Q: The target is a YCII-related domain-containing protein from Solirubrobacterales.

Target sequence: MPSFLFSFRAPRDYAPTADTRADWNGFFQGLSPHLEDIGNPIFSRQSVGETGGATVLGGYTLINAGSLEEARELAAGCPLVTRGGGVEIGEITPLSEMPGATRAGSQTTTA

Starting antibody Fv, numbered sequentially along each chain: VH: QVQLVQSGAEVKKPGSSVKVSCKASGYTFSNNVIHWVRQAPGQGLEWIGYIFPFFDATEYNQKFKDKATITADESTNTAYMELSSLRSEDTAVYYCARKHRGPWYWGQGTLVTVSS VL: DIQMTQSPSTLSASVGDRVTITCSASSSVFAVHWYQQKPGKAPKLLIYTTDKLASGVPARFSGSGSGTEFTLTISSLQPDDFATYYCHQDYNFRLTFGQGTKVEVK

A: All structures and binding effects here are computed predictions, not measurements.

Q: In the computational model, does light T49L tighten or loosen the complex?

A: It tightens the modelled complex and becomes the working design. Thr49, in CDR-L2, has no steady contact with the target, whereas leucine just reaches target Pro33 and Asn64. Light Phe30 also gains contact with target Asn64 and Ala65, though the heavy chain loses some contacts with target Asn25 and Pro41. The larger nonpolar side chain may help fill out this edge of the interface.

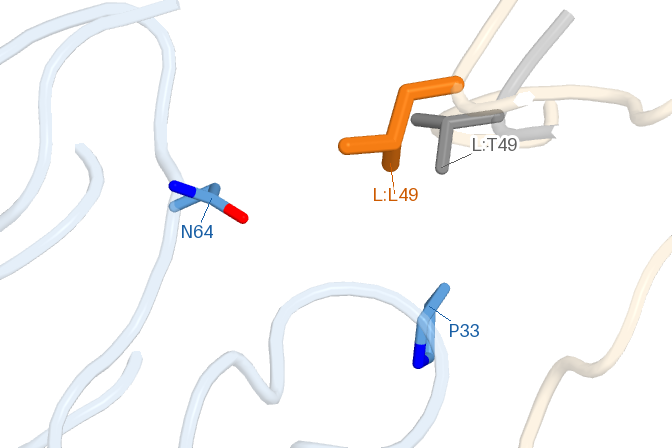
Light T49L beside target Pro33 and Asn64, with the old side chain gray, the new one orange and target residues blue. Only one of the repeated predictions is pictured each time, with dashes for its possible hydrogen bonds; some don't hold up in repeat predictions, and the text doesn't count them.

Q: Briefly: light F93I and binding?

A: It severely impairs predicted binding. Phe93, in CDR-L3, nestles against target Phe28, Gln29, Ser32 and Leu35, and its backbone hydrogen-bonds to Ser32. With isoleucine, the antibody cannot be placed reliably. A smaller, branched side chain probably cannot cover this patch as the flat ring does.

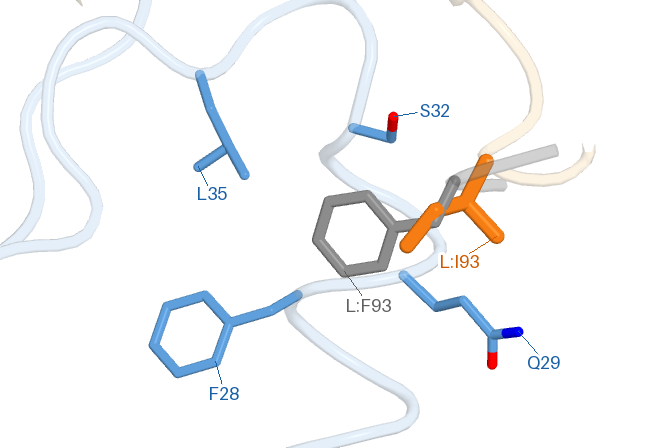
Light F93I laid onto the working design's pose, with target Phe28, Gln29, Ser32 and Leu35.

Q: How would you describe the impact of light F30Y on binding?

A: Strongly negative, the model predicts. Phe30, in CDR-L1, lies against target Met1, Pro33, His34, Asn64 and Ala65. With tyrosine the pose shifts, and the ring meets target Met1 and Gly66. The added hydroxyl may be hard to accommodate where the plain ring sits.

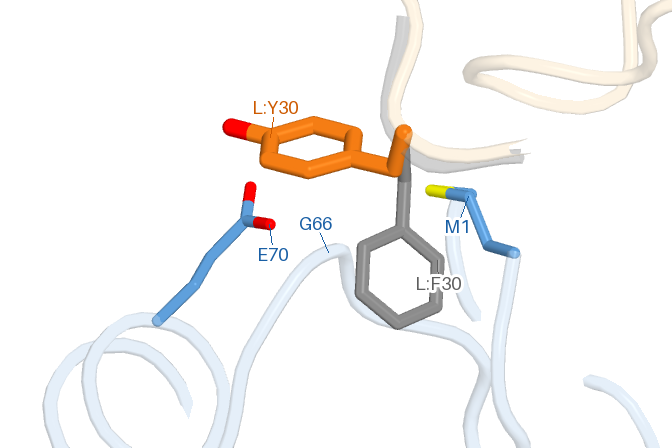
Light F30Y near target Met1, Gly66 and Glu70, with the old binder laid onto the new pose.

Q: Does heavy F52T tighten or loosen the modelled complex?

A: It is predicted to loosen it greatly. Phe52, in CDR-H2, rests on target Phe28 and Ile38, and with threonine no dependable binding arrangement emerges. Threonine is probably too short and polar for this hydrophobic pair.

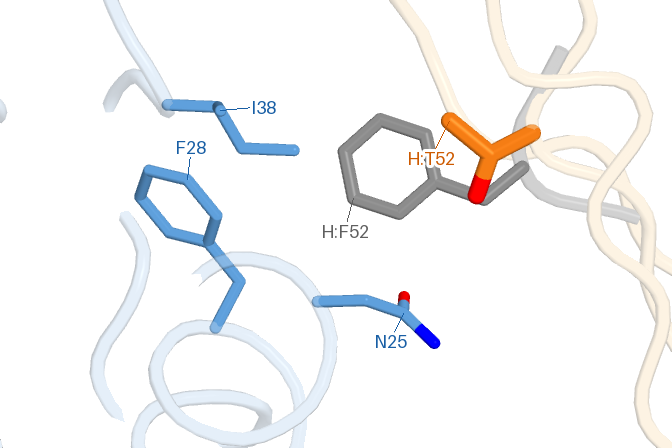
Heavy F52T laid onto the working design's pose, with target Asn25, Phe28 and Ile38.

Q: Briefly: heavy R101Q with light F93S?

A: Together they badly impair predicted binding. Heavy Arg101, in CDR-H3, forms a salt bridge with target Asp37, which neutral glutamine cannot make. Serine removes the light-chain ring that covers target Phe28 and Leu35. The model finds no trustworthy placement, and this design cannot separate the two effects.

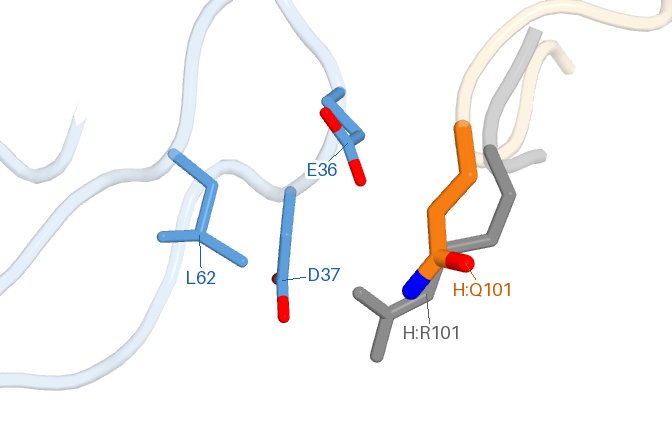
Heavy R101Q laid onto the working design's pose, with target Glu36, Asp37 and Leu62.

Q: What is the impact of light F93L?

A: Strongly negative, by prediction. The contacts of light Phe93 with target Phe28, Gln29, Ser32 and Leu35 again give way to an uncertain pose. Since leucine and isoleucine both fail, hydrophobicity alone seems insufficient, and the ring's size and shape probably matter.

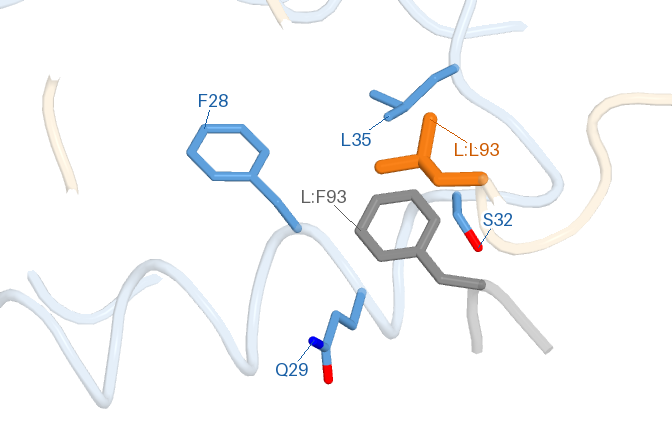
Light F93L with target Phe28, Gln29, Ser32 and Leu35.

Q: Do heavy N32S and A57S together tighten or loosen the complex?

A: They tighten the modelled complex, and both join the working design. Heavy position 32, in CDR-H1, grazes target Ile38 before and after. In CDR-H2, Ala57 only brushes target Asn25, while serine, with its small polar side chain, hydrogen-bonds to it. Meanwhile, heavy Tyr50 loses its hydrogen bond to target Gln29, and heavy Arg101 fits less closely against target Asp37. The new bond is a plausible source of the gain, but neither mutation is tested alone.

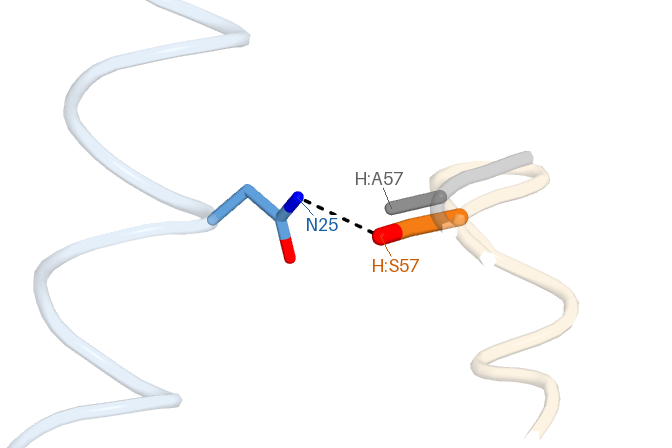
Heavy A57S beside target Asn25.

Q: Briefly: heavy K99G and binding?

A: It sharply impairs predicted binding. Lys99, in CDR-H3, hydrogen-bonds to the backbone of target Ser32, Pro33 and Leu35, where a helix ends. Exposed carbonyls at a helix end generally suit a positively charged amine. Glycine offers neither reach nor charge, which may be why no reliable pose remains.

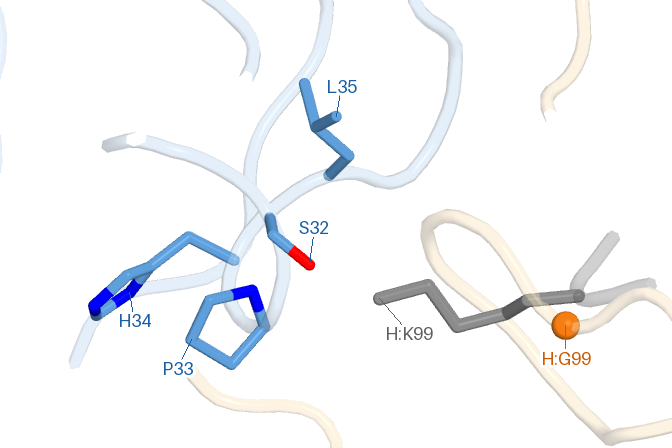
Heavy K99G laid onto the working design's pose, with target Ser32, Pro33, His34 and Leu35.

Q: How would you describe the impact of heavy F55Y?

A: Negligible in the model, so phenylalanine stays. Either ring at this CDR-H2 position lies along target helix residues Arg21, Trp24, Asn25 and Phe28. Unlike light position 30, this site appears to have room for a hydroxyl, though it gains nothing from one.

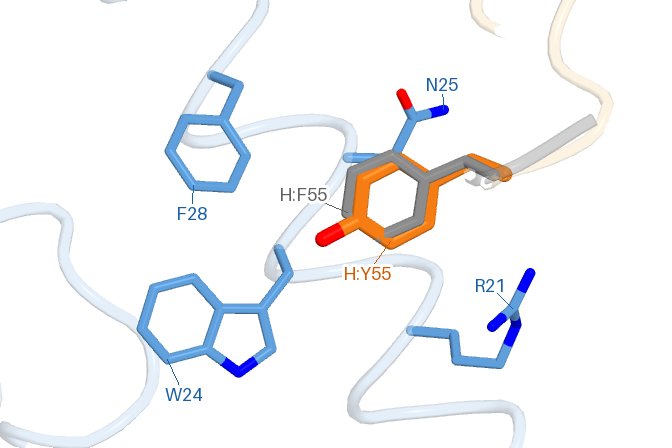
Heavy F55Y with target Arg21, Trp24, Asn25 and Phe28.

Q: Does heavy F52W tighten or loosen the complex?

A: It loosens the modelled complex greatly. Tryptophan still contacts target Phe28 and Ile38, but the surrounding hydrogen bonds change. Heavy Glu59 loses its bond to target Gln29, and heavy Lys99 its bond to target Leu35, while heavy Tyr50 and light Asn92 gain bonds to target Gln29 and Ser32, respectively. The bulkier ring may disturb the fit, though these exchanges do not clearly explain so large a loss.

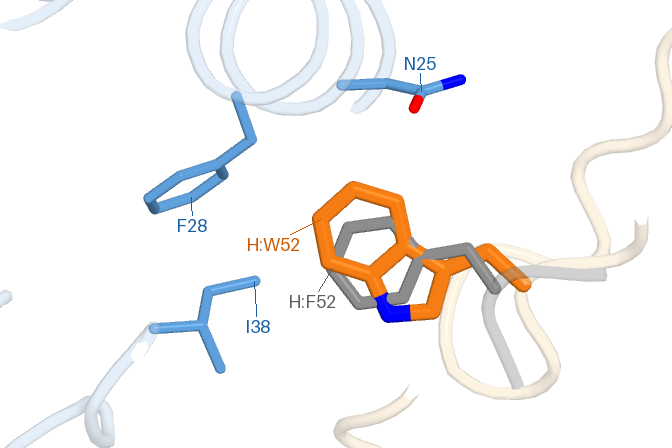
Heavy F52W with target Asn25, Phe28 and Ile38.

Q: Briefly: heavy F54E and binding?

A: It is expected to impair it severely. Phe54, in CDR-H2, hydrogen-bonds through its backbone to target Arg21. Glutamate could in principle keep that bond and pair with the arginine, yet the model cannot settle on a pose. The contacts leave this unexplained; perhaps the ring supports the loop's shape.

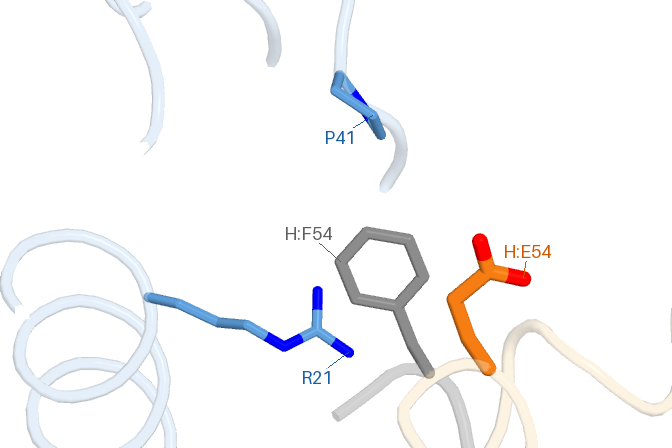
Heavy F54E laid onto the working design's pose, with target Arg21 and Pro41.

Q: What impact does light Y91F have?

A: A negligible one, as computed, and tyrosine stays. Both rings sit against target Pro33 from CDR-L3, suggesting that the hydroxyl contributes little. Heavy Tyr50 regains its bond to target Gln29 without evident benefit.

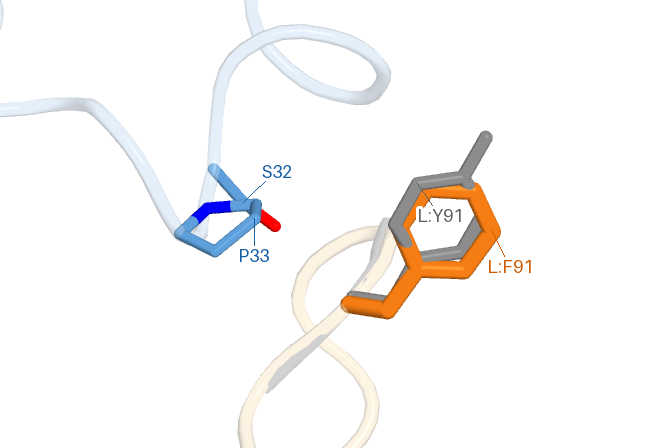
Light Y91F beside target Ser32 and Pro33.

Q: In the model, does light D90E tighten or loosen the complex?

A: It tightens the predicted complex and enters the working design. Asp90, in CDR-L3, contacts target Pro33 and bonds to target Ser32 through its own backbone. Glutamate bonds to Ser32 through its side chain and lies against both residues. The charge is unchanged, so the extra reach probably explains the gain. Elsewhere, heavy Tyr50 regains its bond to target Gln29, and light Tyr91 loses its close fit with Pro33.

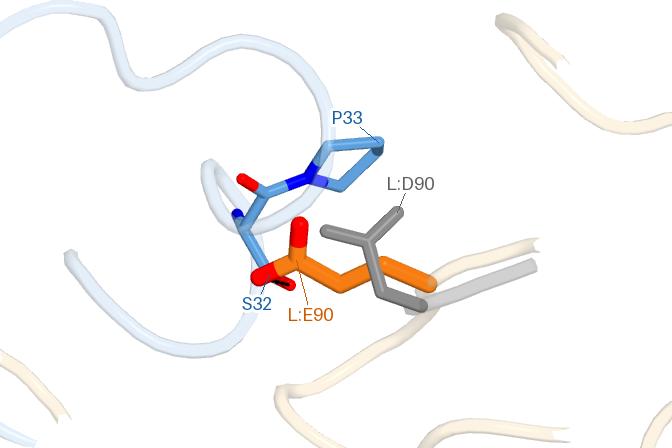
Light D90E beside target Ser32 and Pro33.

Q: Briefly: heavy N31G with heavy K99Q?

A: The pair greatly impairs predicted binding. Asn31, in CDR-H1, contacts target Ile38 and bonds to the backbone of target Gly39, whereas glycine only skims Ile38. Heavy Lys99 bonds to the backbone of target Ser32 and Leu35, whereas glutamine bonds only to Ser32. Other contacts rearrange too: heavy Arg101 trades its links to target Glu36 and Asp37 for a bond to Asn64, and light Glu90 switches to a backbone bond with Ser32. This design alone cannot assign the loss to either mutation.

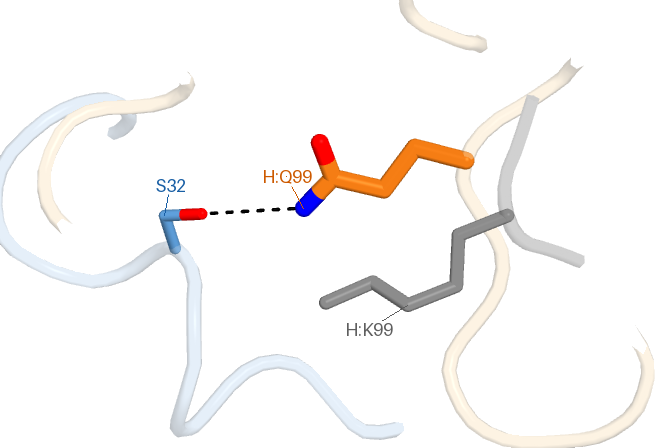
Heavy K99Q beside target Ser32, with the old binder laid onto the new pose.

Q: How would you describe the impact of heavy N31G alone?

A: Negligible, the model suggests, so asparagine stays. Glycine again gives up the bond to target Gly39 and most contact with Ile38, apparently at little cost. That points to K99Q as the main cause of the previous loss, and suggests that a neutral amide cannot replace lysine's long, charged side chain.

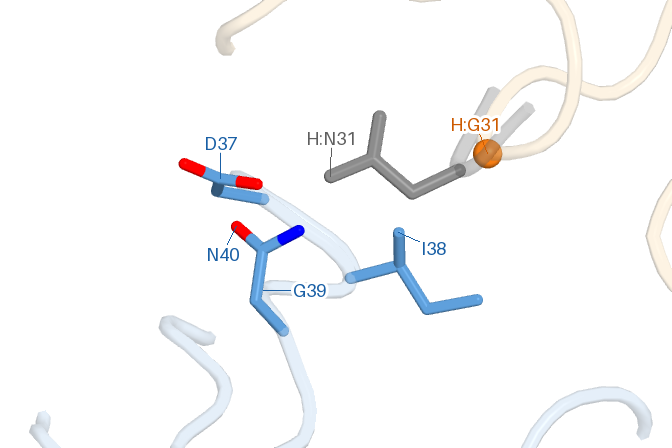
Heavy N31G with target Asp37, Ile38, Gly39 and Asn40.

Q: Do heavy F52L and light N92S tighten or loosen the complex?

A: Neither; modelled binding is about the same, and neither mutation is kept. Leucine retains contact with target Ile38 but not Phe28. In CDR-L3, Asn92 lightly touches target Gln29, Gly30 and Ser32, and serine still brushes Gln29 and Ser32. Alongside the threonine and tryptophan results, this suggests that heavy position 52 needs a hydrophobic side chain of moderate bulk, although compensation by N92S is possible.

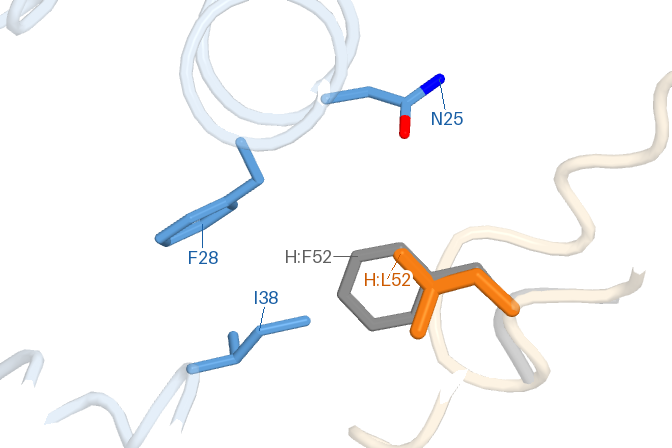
Heavy F52L with target Asn25, Phe28 and Ile38.

Q: Briefly: heavy Y27H and binding?

A: No appreciable effect is predicted, and tyrosine stays. Neither side chain at this CDR-H1 position makes lasting contact with the target, which probably explains the tolerance.

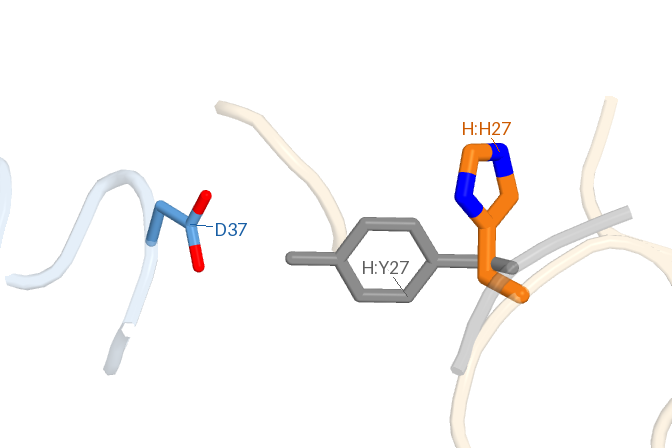
Heavy Y27H with target Asp37.

Q: What is the impact of light L49T together with light E90D?

A: Strongly negative, by prediction. Both restore starting residues. Threonine loses leucine's faint contact with target Asn64, and aspartate returns to a backbone bond with target Ser32. Light Phe30 also loses its fit against Asn64, and heavy Lys99 its bond to target Leu35, although light Tyr91 regains target Pro33. This agrees with the separate gains from T49L and D90E.

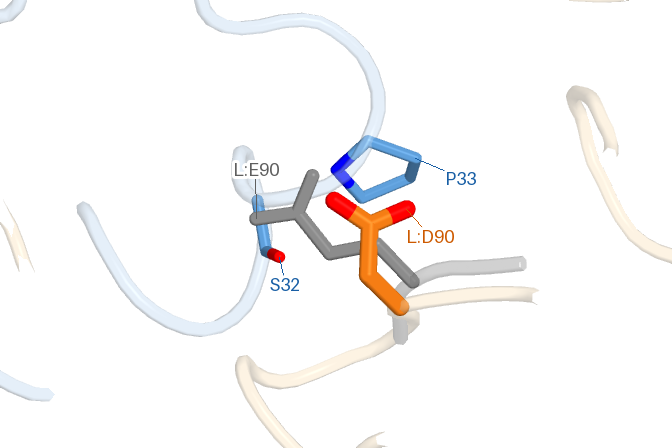
Light E90D beside target Ser32 and Pro33.

Q: Which design is best overall?

A: The working design carrying heavy N32S and A57S with light T49L and D90E. It is predicted to bind far better than the start, with a confidently modelled interface.

Its sequence: VH: QVQLVQSGAEVKKPGSSVKVSCKASGYTFSNSVIHWVRQAPGQGLEWIGYIFPFFDSTEYNQKFKDKATITADESTNTAYMELSSLRSEDTAVYYCARKHRGPWYWGQGTLVTVSS VL: DIQMTQSPSTLSASVGDRVTITCSASSSVFAVHWYQQKPGKAPKLLIYLTDKLASGVPARFSGSGSGTEFTLTISSLQPDDFATYYCHQEYNFRLTFGQGTKVEVK

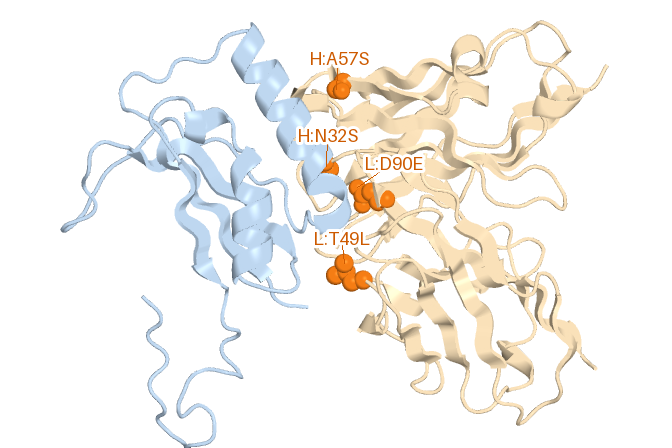
The whole final complex, with the target pale blue, the binder pale orange and side chains that differ from the start as orange spheres.

Q: What does this target want from a binder?

A: The predictions favor well-fitted nonpolar side chains: phenylalanine at light 93 against target Phe28 and Leu35, phenylalanine at light 30 against target Pro33 and His34, and phenylalanine, or possibly leucine, at heavy 52 against target Ile38. They also favor keeping heavy Phe54, and accept phenylalanine or tyrosine at heavy 55.

Among polar contacts, they favor heavy Lys99 at the target's helix end and light Glu90 reaching target Ser32. Light Leu49 helps at the edge, and heavy Ser32 and Ser57 help as a pair, the latter bonding to target Asn25. Heavy Arg101 pairs with target Asp37, though its own contribution is untested. Heavy 27, heavy 31 and light 91 tolerate the mutations tried.

The predictions argue against aliphatic replacements at light 93, tyrosine at light 30, small polar or oversized residues at heavy 52, glutamate at heavy 54, and shorter, neutral residues at heavy 99.